# Substitutions in a minibinder against a Rhizobiaceae glutathione S-transferase family protein

The surface covered by the binder was a long, mostly helical face of a glutathione S-transferase family protein from Rhizobiaceae. Aromatic and aliphatic side chains ran along it, bordered by charged residues and loops. The 92-residue starting minibinder laid two helices across this face.

Target sequence: MYILYGGDFTRAPLVQWVLEEGKIKYELRKVDILNGEHRSAEFLAINPAGLVPVLITPEGDALYEVAALMLYLADRHRLTELAPTSTDPDRGHFLSAIFHVAGDIQSEMKRFHFPHRFSLRA

Starting binder sequence: SKEELLEEMKELLVKVYLSAKEFVDFLKAQGKKPSKKLLKFLHKFYTKVLDEVYEILYMIAKEYGLDVEELKEVYEEKKEEMEELFEEAMNS

A model of the two together, with the target as the first chain:
């Protein structure tokens, strides 16, 4: 029903965590980042930004950004034991945490691998 | 250099832990006790971020012949500190 594009060297595990907590049926499709599959014409047709992970909804929408995927799944499947709802007093702090990681930690990961030219500065 | 790259990798692992610690300290400073439910989410979330960052960095470090044991030591130290952080927050 859902299709998650992820695998080695990706941030898919956070999305898988939410899927597994919700007992949501999905198929994992591995993308070979080391061989550039995420830049292939086939994959760019799925996600023009060439980013992984990508979640394909049952309706066929391609969604990305790990923080957005976590919110989307938690809200759509009413995972109230995992994550604060929009009316929960904790909602603001929950959003601050997941988006701070996205904007700060996840973007720093890029300089070690996904633009390879920044990984070796000898 | 390889040494500089390895140190930057270690610094990123430390930064994940510090992000969690600074956020927990921020919640406490607001004068409201964070809910147990929020703390449970944050604990699992930051731990998975730390694990995810480590796994990616380990694979890169191994590919480039860096001292992966130094990276592992920092990861294990921060993982223990992450557990302590949230245990203290839950019990305070």
């Amino acid at each position: 029903m859902y299709i998650l594009y992820g695998g080695d060297f990706t941030r898919a595990p956070l999305v898988q965590w939410v899927l597994e907590e919700g007992k949501i049926k999905y198929e994992l499709r591995k993308v070979d980042i080391l061989n550039g599959e995420h830049r292939s014409a086939e994959f760019l047709a799925i996600n023009p930004a060439g980013l992984v992970p990508v979640l394909i909804t049952p309706e066929g929408d391609a969604l990305y950004e790990v923080a957005a995927l976590m919110l989307y799944l938690a809200d759509r499947h009413r995972l109230t034991e995992l994550a604060p709802t929009s009316t929960d007093p904790d909602r603001g702090h929950f959003l601050s945490a997941i988006f701070h990681v996205a904007g700060d930690i996840q973007s720093e990961m890029k300089r070690f691998h996904f633009p390879h030219r920044f990984s070796l500065r000898a | 250099s390889k040494e500089e790259l390895l140190e930057e990798m270690k610094e990123l692992l430390v930064k994940v832990y510090l992000s969690a610690k600074e956020f927990v300290d921020f919640l406490k400073a607001q004068g409201k006790k964070p809910s147990k439910k929020l703390l449970k989410f944050l604990h699992k979330f930051y731990t998975k971020v730390l694990d995810e960052v480590y796994e990616i960095l380990y694979m890169i470090a191994k590919e480039y012949g860096l001292d992966v044991e130094e990276l592992k030591e920092v990861y294990e130290e921060k993982k223990e500190e992450m557990e302590e952080l949230f245990e203290e927050a839950m019990n305070s």

All structures and outcomes here were predicted rather than measured, and real binding may differ. Each candidate was made from the best design so far and compared with it, beginning with the starting design.

## 1. p.Glu52Arg/p.Val53Pro

In the binder's second helix, Glu52 lay against target Arg11, Pro13 and Leu14, and Val53 against target Met109. Predicted affinity decreased sharply, and the pair was dropped. Arg52 hydrogen-bonded to the target backbone at Gly7 and Thr10 but left Arg11 and Leu14, while Pro53 still met Met109. Proline lacks the amide hydrogen a helix needs, making it a likely culprit, though arginine beside target Arg11 may also have hurt.

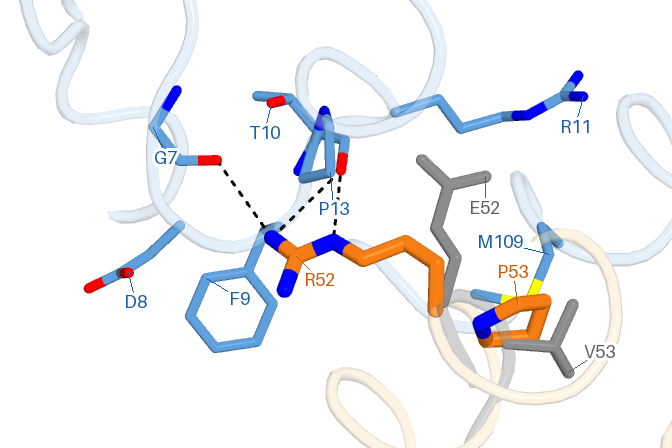
The p.Glu52Arg/p.Val53Pro sites near target Thr10, Arg11, Pro13 and Met109, with old side chains gray, new ones orange and target residues blue. Throughout, dashed lines are the polar contacts of just the one model drawn; the text goes by what most predictions agree on, which may be fewer bonds.

## 2. p.Gln30Leu/p.Tyr46Phe

Binder Gln30, in the first helix, hydrogen-bonded to target His93, and Tyr46, in the second, rested on target Val101. This candidate scored below the starting design and was discarded. Leu30 only grazed His93, Phe46 kept Val101, and binder Ser19 gained a hydrogen bond to target His100. Both substitutions removed a polar group, and either loss could have been responsible.

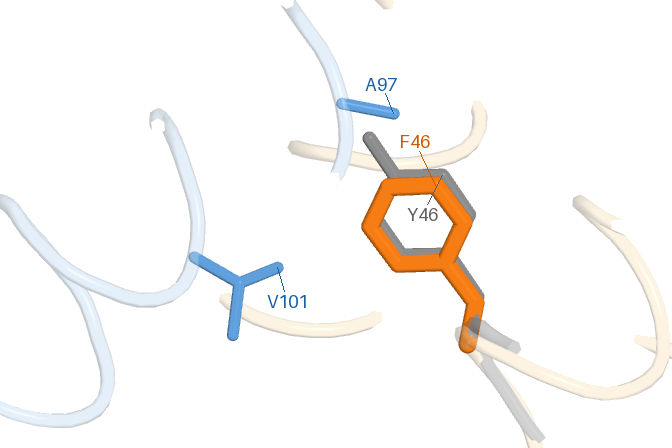
Binder p.Tyr46Phe beside target Ala97 and Val101.

## 3. p.Phe45Val/p.Tyr64Glu

The ring of binder Phe45 sat among target Leu14, Trp17, Met70, Ile98 and Val101, whereas Tyr64 just brushed target His116. The predicted effect was strongly negative, so neither substitution was kept. Val45 reached only Leu14, Glu64 made no lasting contact, and binder Glu8 lost its salt bridge to target Arg111. Valine was probably too short for this hydrophobic patch, although it was not tested alone.

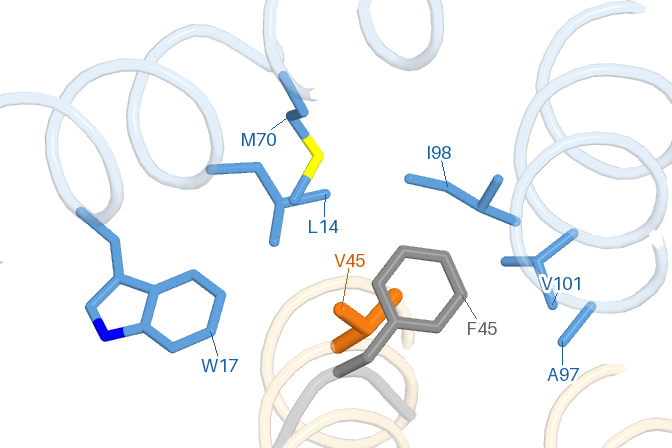
Binder p.Phe45Val with target Leu14, Trp17, Met70, Ile98 and Val101.

## 4. p.Glu8Gln/p.Ile60Arg

Binder Glu8, in the first helix, formed a salt bridge with target Arg111, and both it and Ile60, in the second, touched target Phe112. The pair was predicted to be neutral and was not adopted. Gln8 lost the bridge, while Arg60 hydrogen-bonded to the target backbone at Phe112 and His113 and reached Pro115. Both retained Phe112, which may have mattered more than the polar contacts exchanged.

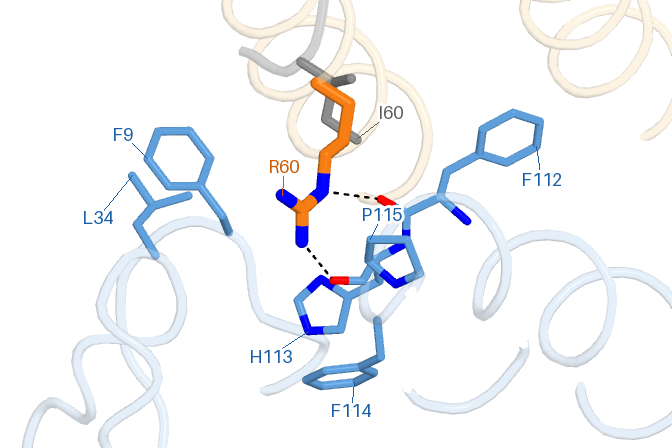
Binder p.Ile60Arg near target Phe112, His113 and Pro115.

## 5. p.Leu5Met/p.Phe41Gln

Binder Leu5 leaned on target Phe112, while Phe41, early in the second helix, contacted target Trp17, Met70, Leu82, Phe94 and Ile98. The candidate was expected to be a stronger binder and became the best design so far. Met5 kept Phe112. Gln41 lay along target Leu82, Ala83, Pro84 and Phe94 and hydrogen-bonded to the Thr80 backbone, a bond that binder Lys37 gave up. An amide plausibly suited this loop's exposed backbone, but the two contributions were not separated.

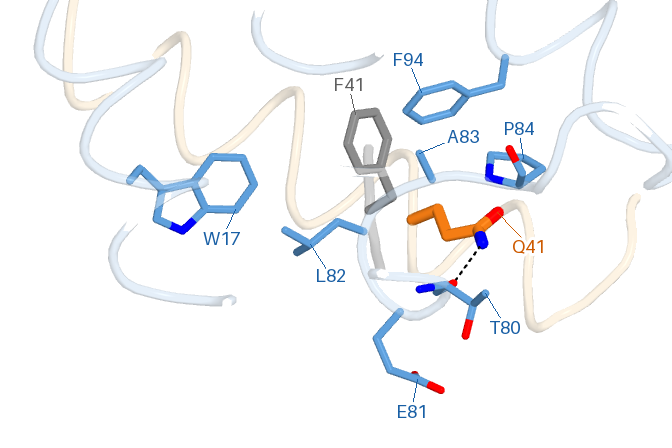
Binder p.Phe41Gln beside the target loop from Thr80 to Pro84, with Trp17 and Phe94.

## 6. p.Phe23Tyr/p.Leu27Ser

In the binder's first helix, Phe23 covered target His93, Ser96 and Ala97, and Leu27 also met His93. Predicted affinity decreased, and the candidate was set aside. Tyr23 merely skimmed His93 and Ala97, and Ser27 had no stable contact. New salt bridges from binder Lys37 and Lys44 to target Asp88 and Glu81, respectively, apparently could not make up for the lost nonpolar cover.

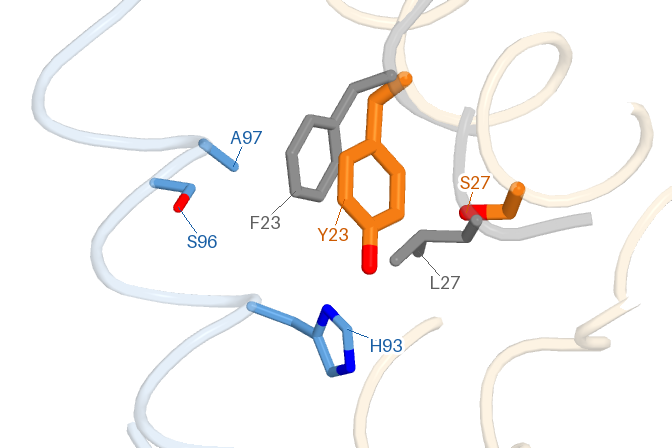
Binder p.Phe23Tyr/p.Leu27Ser facing target His93, Ser96 and Ala97.

## 7. p.Lys37Arg/p.Glu63Asn

Near opposite ends of the binder's second helix, Lys37 lightly touched target Thr80 and Glu63 had no regular partner. The candidate scored level with the best design so far, which stayed in place. Arg37 hydrogen-bonded to Thr80, including its backbone, while Asn63 remained unengaged. Hydrogen bonds at an interface edge compete with water, which may explain the lack of benefit.

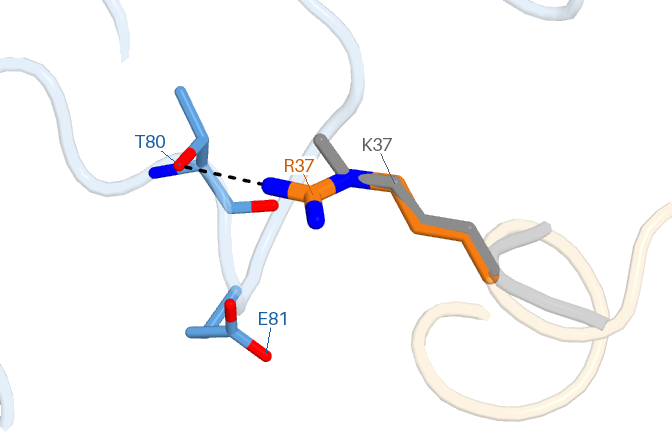
Binder p.Lys37Arg next to target Thr80 and Glu81.

## 8. p.Glu8Tyr/p.Leu38Tyr

Binder Glu8 paired with target Arg111 and touched Phe112, and Leu38, in the second helix, lay on target Asp90 and Phe94. This candidate was expected to be a much weaker binder and was rejected. Tyr8 hydrogen-bonded to target Glu108 and Tyr38 to the Phe94 backbone. However, binder Ser35 lost its hydrogen bond to Asp90, and Gln41 lost Phe94. Those nearby losses suggested crowding by the ring at position 38, without clearing Tyr8.

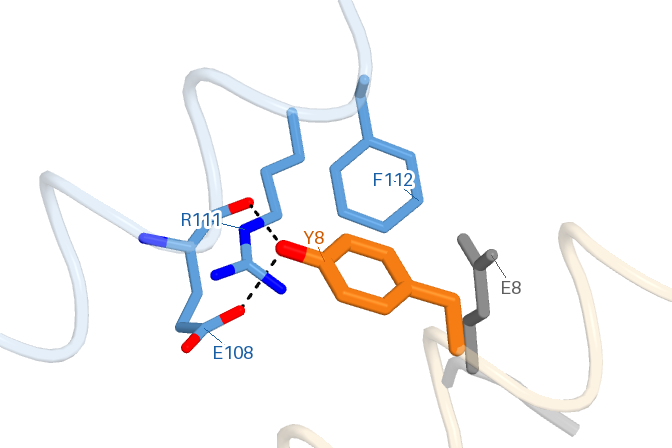
Binder p.Glu8Tyr with target Glu108, Arg111 and Phe112.

## 9. p.Met9Glu/p.Leu12Lys/p.Lys44Gly

In the binder's first helix, Met9 touched target Phe112 and Leu12 touched target Glu108 and Met109. Binder Lys44 lay against target Trp17 and hydrogen-bonded to the Glu81 backbone. Together the substitutions were predicted to be deleterious and went no further. Glu9 kept Phe112 and Lys12 formed a salt bridge with Glu108, but Gly44 hardly reached Trp17, and binder Met5 lost Phe112. Added charge on a nonpolar face, or a helix-loosening glycine, could account for the result.

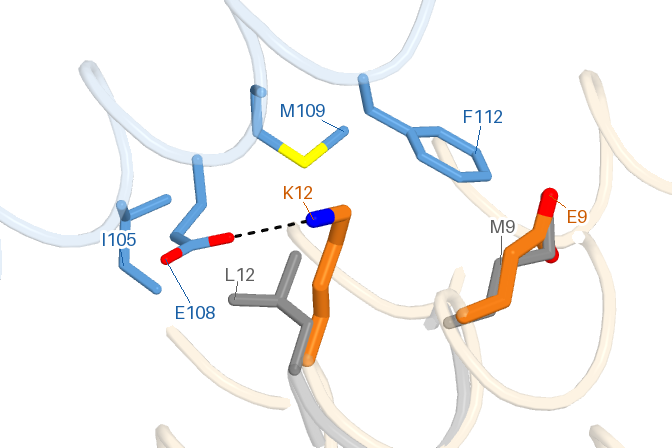
Binder p.Met9Glu/p.Leu12Lys near target Glu108, Met109 and Phe112.

## 10. p.Leu12Met/p.Lys44Val/p.Phe45Asp

Binder Leu12 met target Glu108 and Met109, Lys44 engaged target Trp17 and Glu81, and Phe45 now rested on target Met70, Ile98 and Val101. The combination scored below the best design so far and was not retained. Met12 added target Ile105, Val44 kept only Trp17, and Asp45 sat against target Phe94 and Ile98. Placing a carboxylate among hydrophobic side chains seemed the likeliest cost.

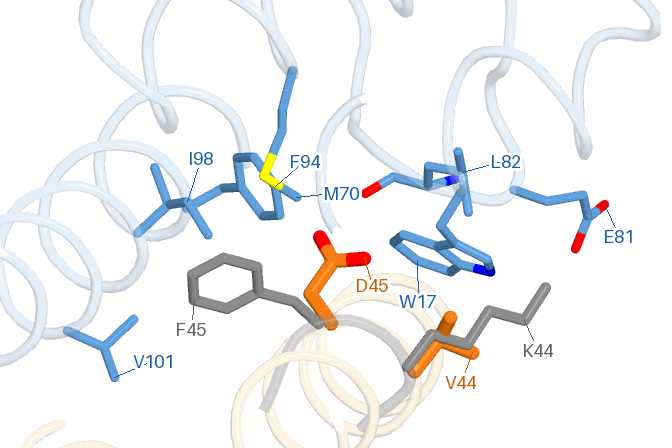
Binder p.Lys44Val/p.Phe45Asp with target Trp17, Met70, Phe94, Ile98 and Val101.

## 11. p.Tyr46Phe

Binder Tyr46, by now touching target Ala97 as well as Val101, was changed alone. The predicted effect was negative, and tyrosine stayed. Phe46 held the same partners, so its contacts did not explain the decline. The result did suggest that the hydroxyl was useful, and that its removal may have contributed in candidate 2.

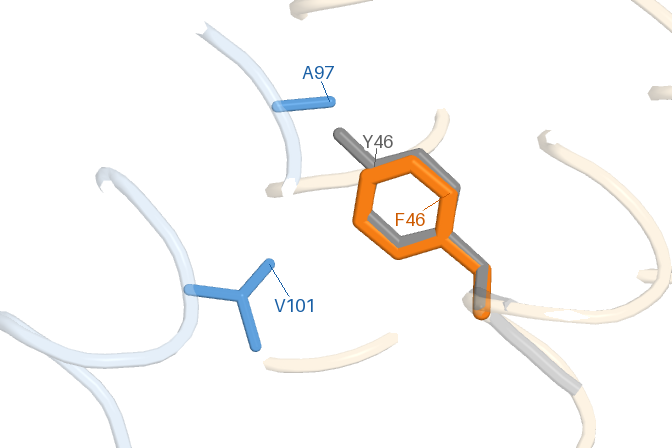
Binder p.Tyr46Phe against target Ala97 and Val101.

## 12. p.Glu52Asn

Binder Glu52 contacted target Leu14 and, in this design, formed a salt bridge with target Arg11. Predicted affinity increased, making this candidate the best design so far. Asn52 gave up the bridge but stayed against both residues and hydrogen-bonded to the target Thr10 backbone, while binder Ile56 gained target Phe9 and Thr10. The short, neutral amide probably let the helix settle against this loop. Arg52 had also bonded to Thr10 in candidate 1, so that bond was no guarantee of benefit.

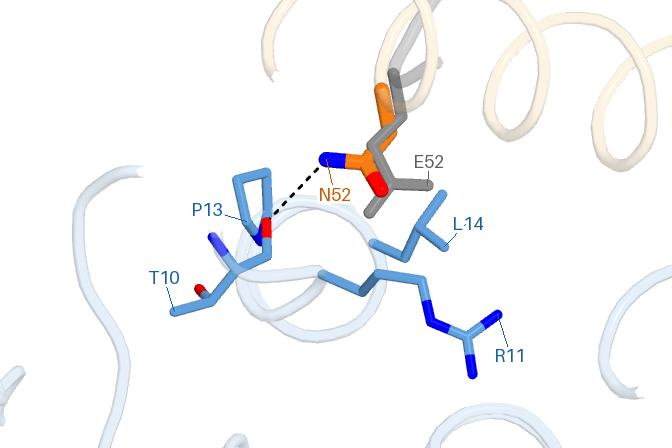
Binder p.Glu52Asn beside target Thr10, Arg11, Pro13 and Leu14.

## 13. p.Val53Ala

Binder Val53 made only glancing contact with target Ile105 and Met109. Predicted affinity was essentially unchanged, and valine was retained. Ala53 still brushed Met109. The position apparently needed little bulk, so any harm from proline in candidate 1 more likely came through the backbone.

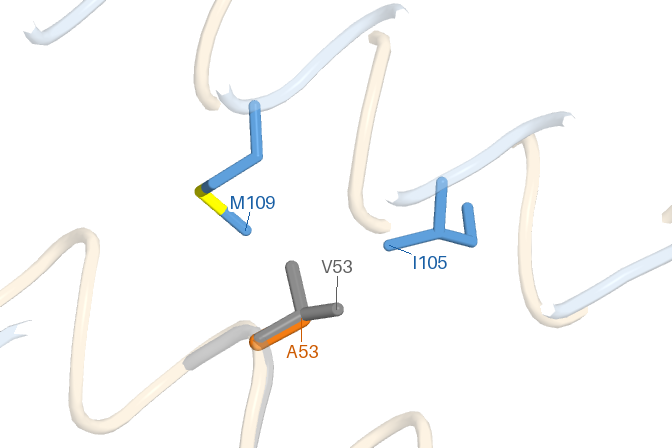
Binder p.Val53Ala near target Ile105 and Met109.

## 14. p.Gln41Trp/p.Lys44Val

Binder Gln41 bonded to the target Thr80 backbone and touched Leu82, Ala83, Pro84 and Phe94, while Lys44 engaged target Trp17 and the Glu81 backbone. The predicted effect was negligible, and the pair was left behind. Trp41 preserved all of glutamine's contacts and added target Asp88, whereas Val44 kept only Trp17. Indole and amide can both donate a hydrogen bond, which might explain why such different shapes were accepted.

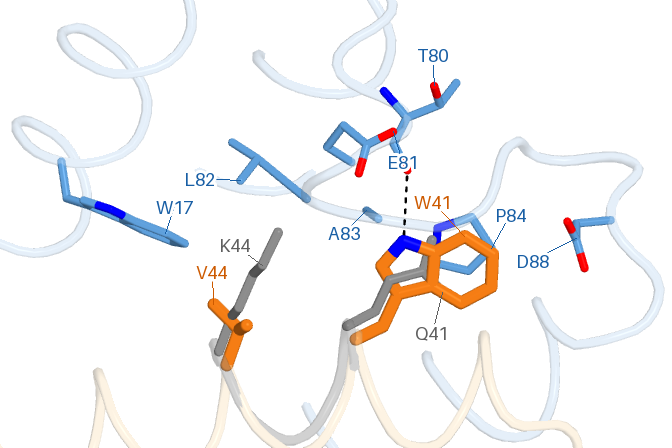
Binder p.Gln41Trp/p.Lys44Val with target Trp17, Asp88 and the loop from Thr80 to Pro84.

## 15. p.Met9Lys

Binder Met9 rested on target Phe112. Its replacement was predicted to be neutral and was not carried forward. Lys9 kept the contact, presumably through its aliphatic stem, although the binder's N-terminal residues lost target Phe118 and Leu120. A charge was therefore not necessarily harmful at position 9.

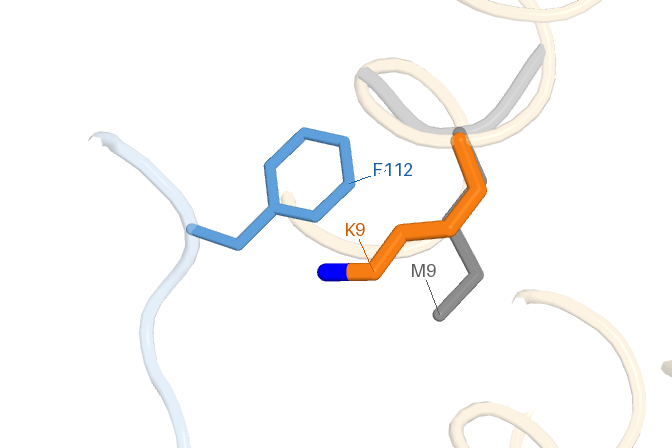
Binder p.Met9Lys next to target Phe112.

## 16. p.Ser1Gly/p.Met5Leu/p.Glu8Arg

Binder Ser1 shared a backbone hydrogen bond with target Phe118, Met5 touched target Phe112, Phe118 and Leu120, and Glu8 touched both phenylalanines while pairing with target Arg111. The candidate scored about even with the best design so far and did not replace it. Gly1 disengaged, Leu5 and Arg8 kept Phe112, and Arg8 brought a positive charge close to Arg111. This end seemed forgiving, and the tolerated return to leucine hinted that Gln41 had driven candidate 5.

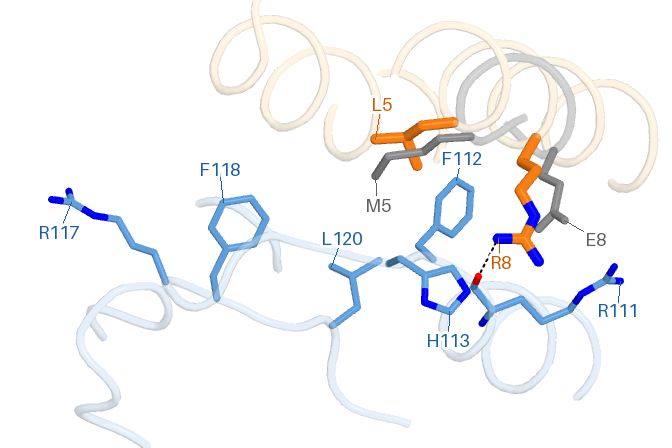
Binder p.Met5Leu/p.Glu8Arg near target Arg111, Phe112, Phe118 and Leu120.

## 17. p.Lys48Glu/p.Ile60Val

Along the binder's second helix, Lys48 lay against target Trp17 and Ile60 against target Phe9. Expected to bind about equally well, the candidate was not taken up. Glu48 stayed on Trp17 and added a hydrogen bond to it, and Val60 kept Phe9. Preserving contact with these rings appeared to matter more than exact charge or length.

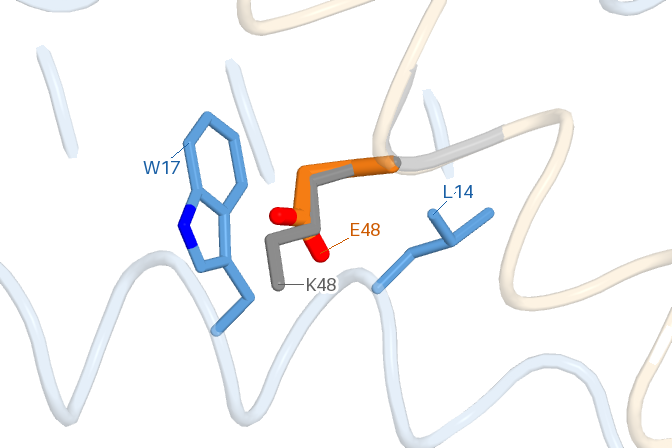
Binder p.Lys48Glu beside target Leu14 and Trp17.

## 18. p.Glu8Gln

Binder Glu8, bridging to target Arg111 and touching Phe112 and Phe118, was now substituted alone. Predicted affinity held steady, and glutamate remained. Gln8 kept both rings without the salt bridge. In agreement with candidates 4 and 16, that charge pair seemed to contribute little.

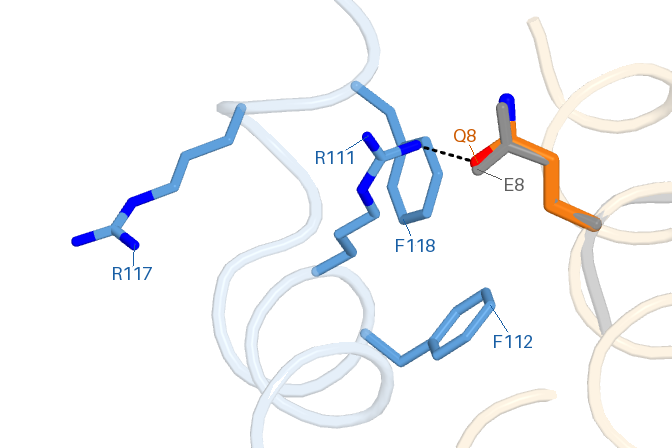
Binder p.Glu8Gln with target Arg111, Phe112 and Phe118.

## 19. p.Phe45Leu/p.Glu63Ile/p.Tyr64Ala

Binder Phe45 contacted target Met70, Ile98 and Val101, Glu63 had no consistent partner, and Tyr64 lay on target Pro115 and Leu120. The set was predicted to be beneficial and was adopted. Leu45 shifted to target Phe94, Ala97 and Ile98, and binder Val49 gained target Leu14 and Val101. Ile63 reached target Phe9 and Leu34, while Ala64 lost contact. The new hydrophobic contact at 63, a better fit at 45, or both could explain the gain.

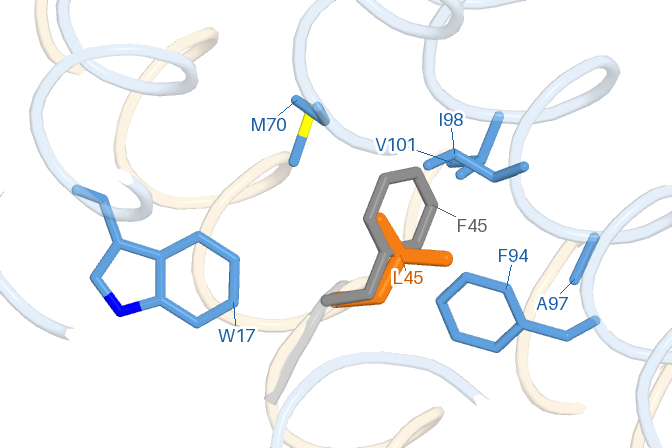
Binder p.Phe45Leu among target Met70, Phe94, Ala97, Ile98 and Val101.

## The resulting design

Candidate 19 was the best overall, carrying p.Leu5Met/p.Phe41Gln/p.Phe45Leu/p.Glu52Asn/p.Glu63Ile/p.Tyr64Ala. It was expected to be a much stronger binder than the starting design, and its interface was modelled with confidence.

Final binder sequence: SKEEMLEEMKELLVKVYLSAKEFVDFLKAQGKKPSKKLLKQLHKLYTKVLDNVYEILYMIAKIAGLDVEELKEVYEEKKEEMEELFEEAMNS

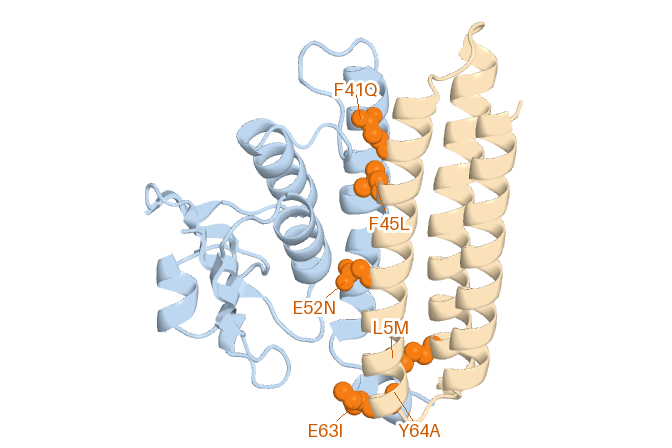
The whole final complex, with the target pale blue, the binder pale orange and side chains that differ from the start as orange spheres.

## What the predictions favored on this target

The predictions favored nonpolar side chains along the target's helices: binder Phe23 and Leu27 over target His93, Leu38 on Phe94, Leu45 against Phe94, Ala97 and Ile98, and Leu12 on Met109. Tyrosine was preferred to phenylalanine at binder position 46, beside target Val101. Binder Ile56, Met59, Ile60 and Ile63 covered target Phe9. Much of this evidence came from combined substitutions.

Beside the target's loops, the favored designs offered hydrogen bonds to the backbone: glutamine or tryptophan at binder position 41 for target Thr80, and asparagine at 52 for target Thr10, the only gain isolated to one substitution. Binder positions 8, 9, 48 and 60 tolerated changes of charge, and extra polar contacts did not reliably help.

The features to avoid, each seen only in combinations with lower predicted affinity, were proline or glycine within the binder's second helix, valine or aspartate at 45, tyrosine at 38, and more polar residues at 23 and 27.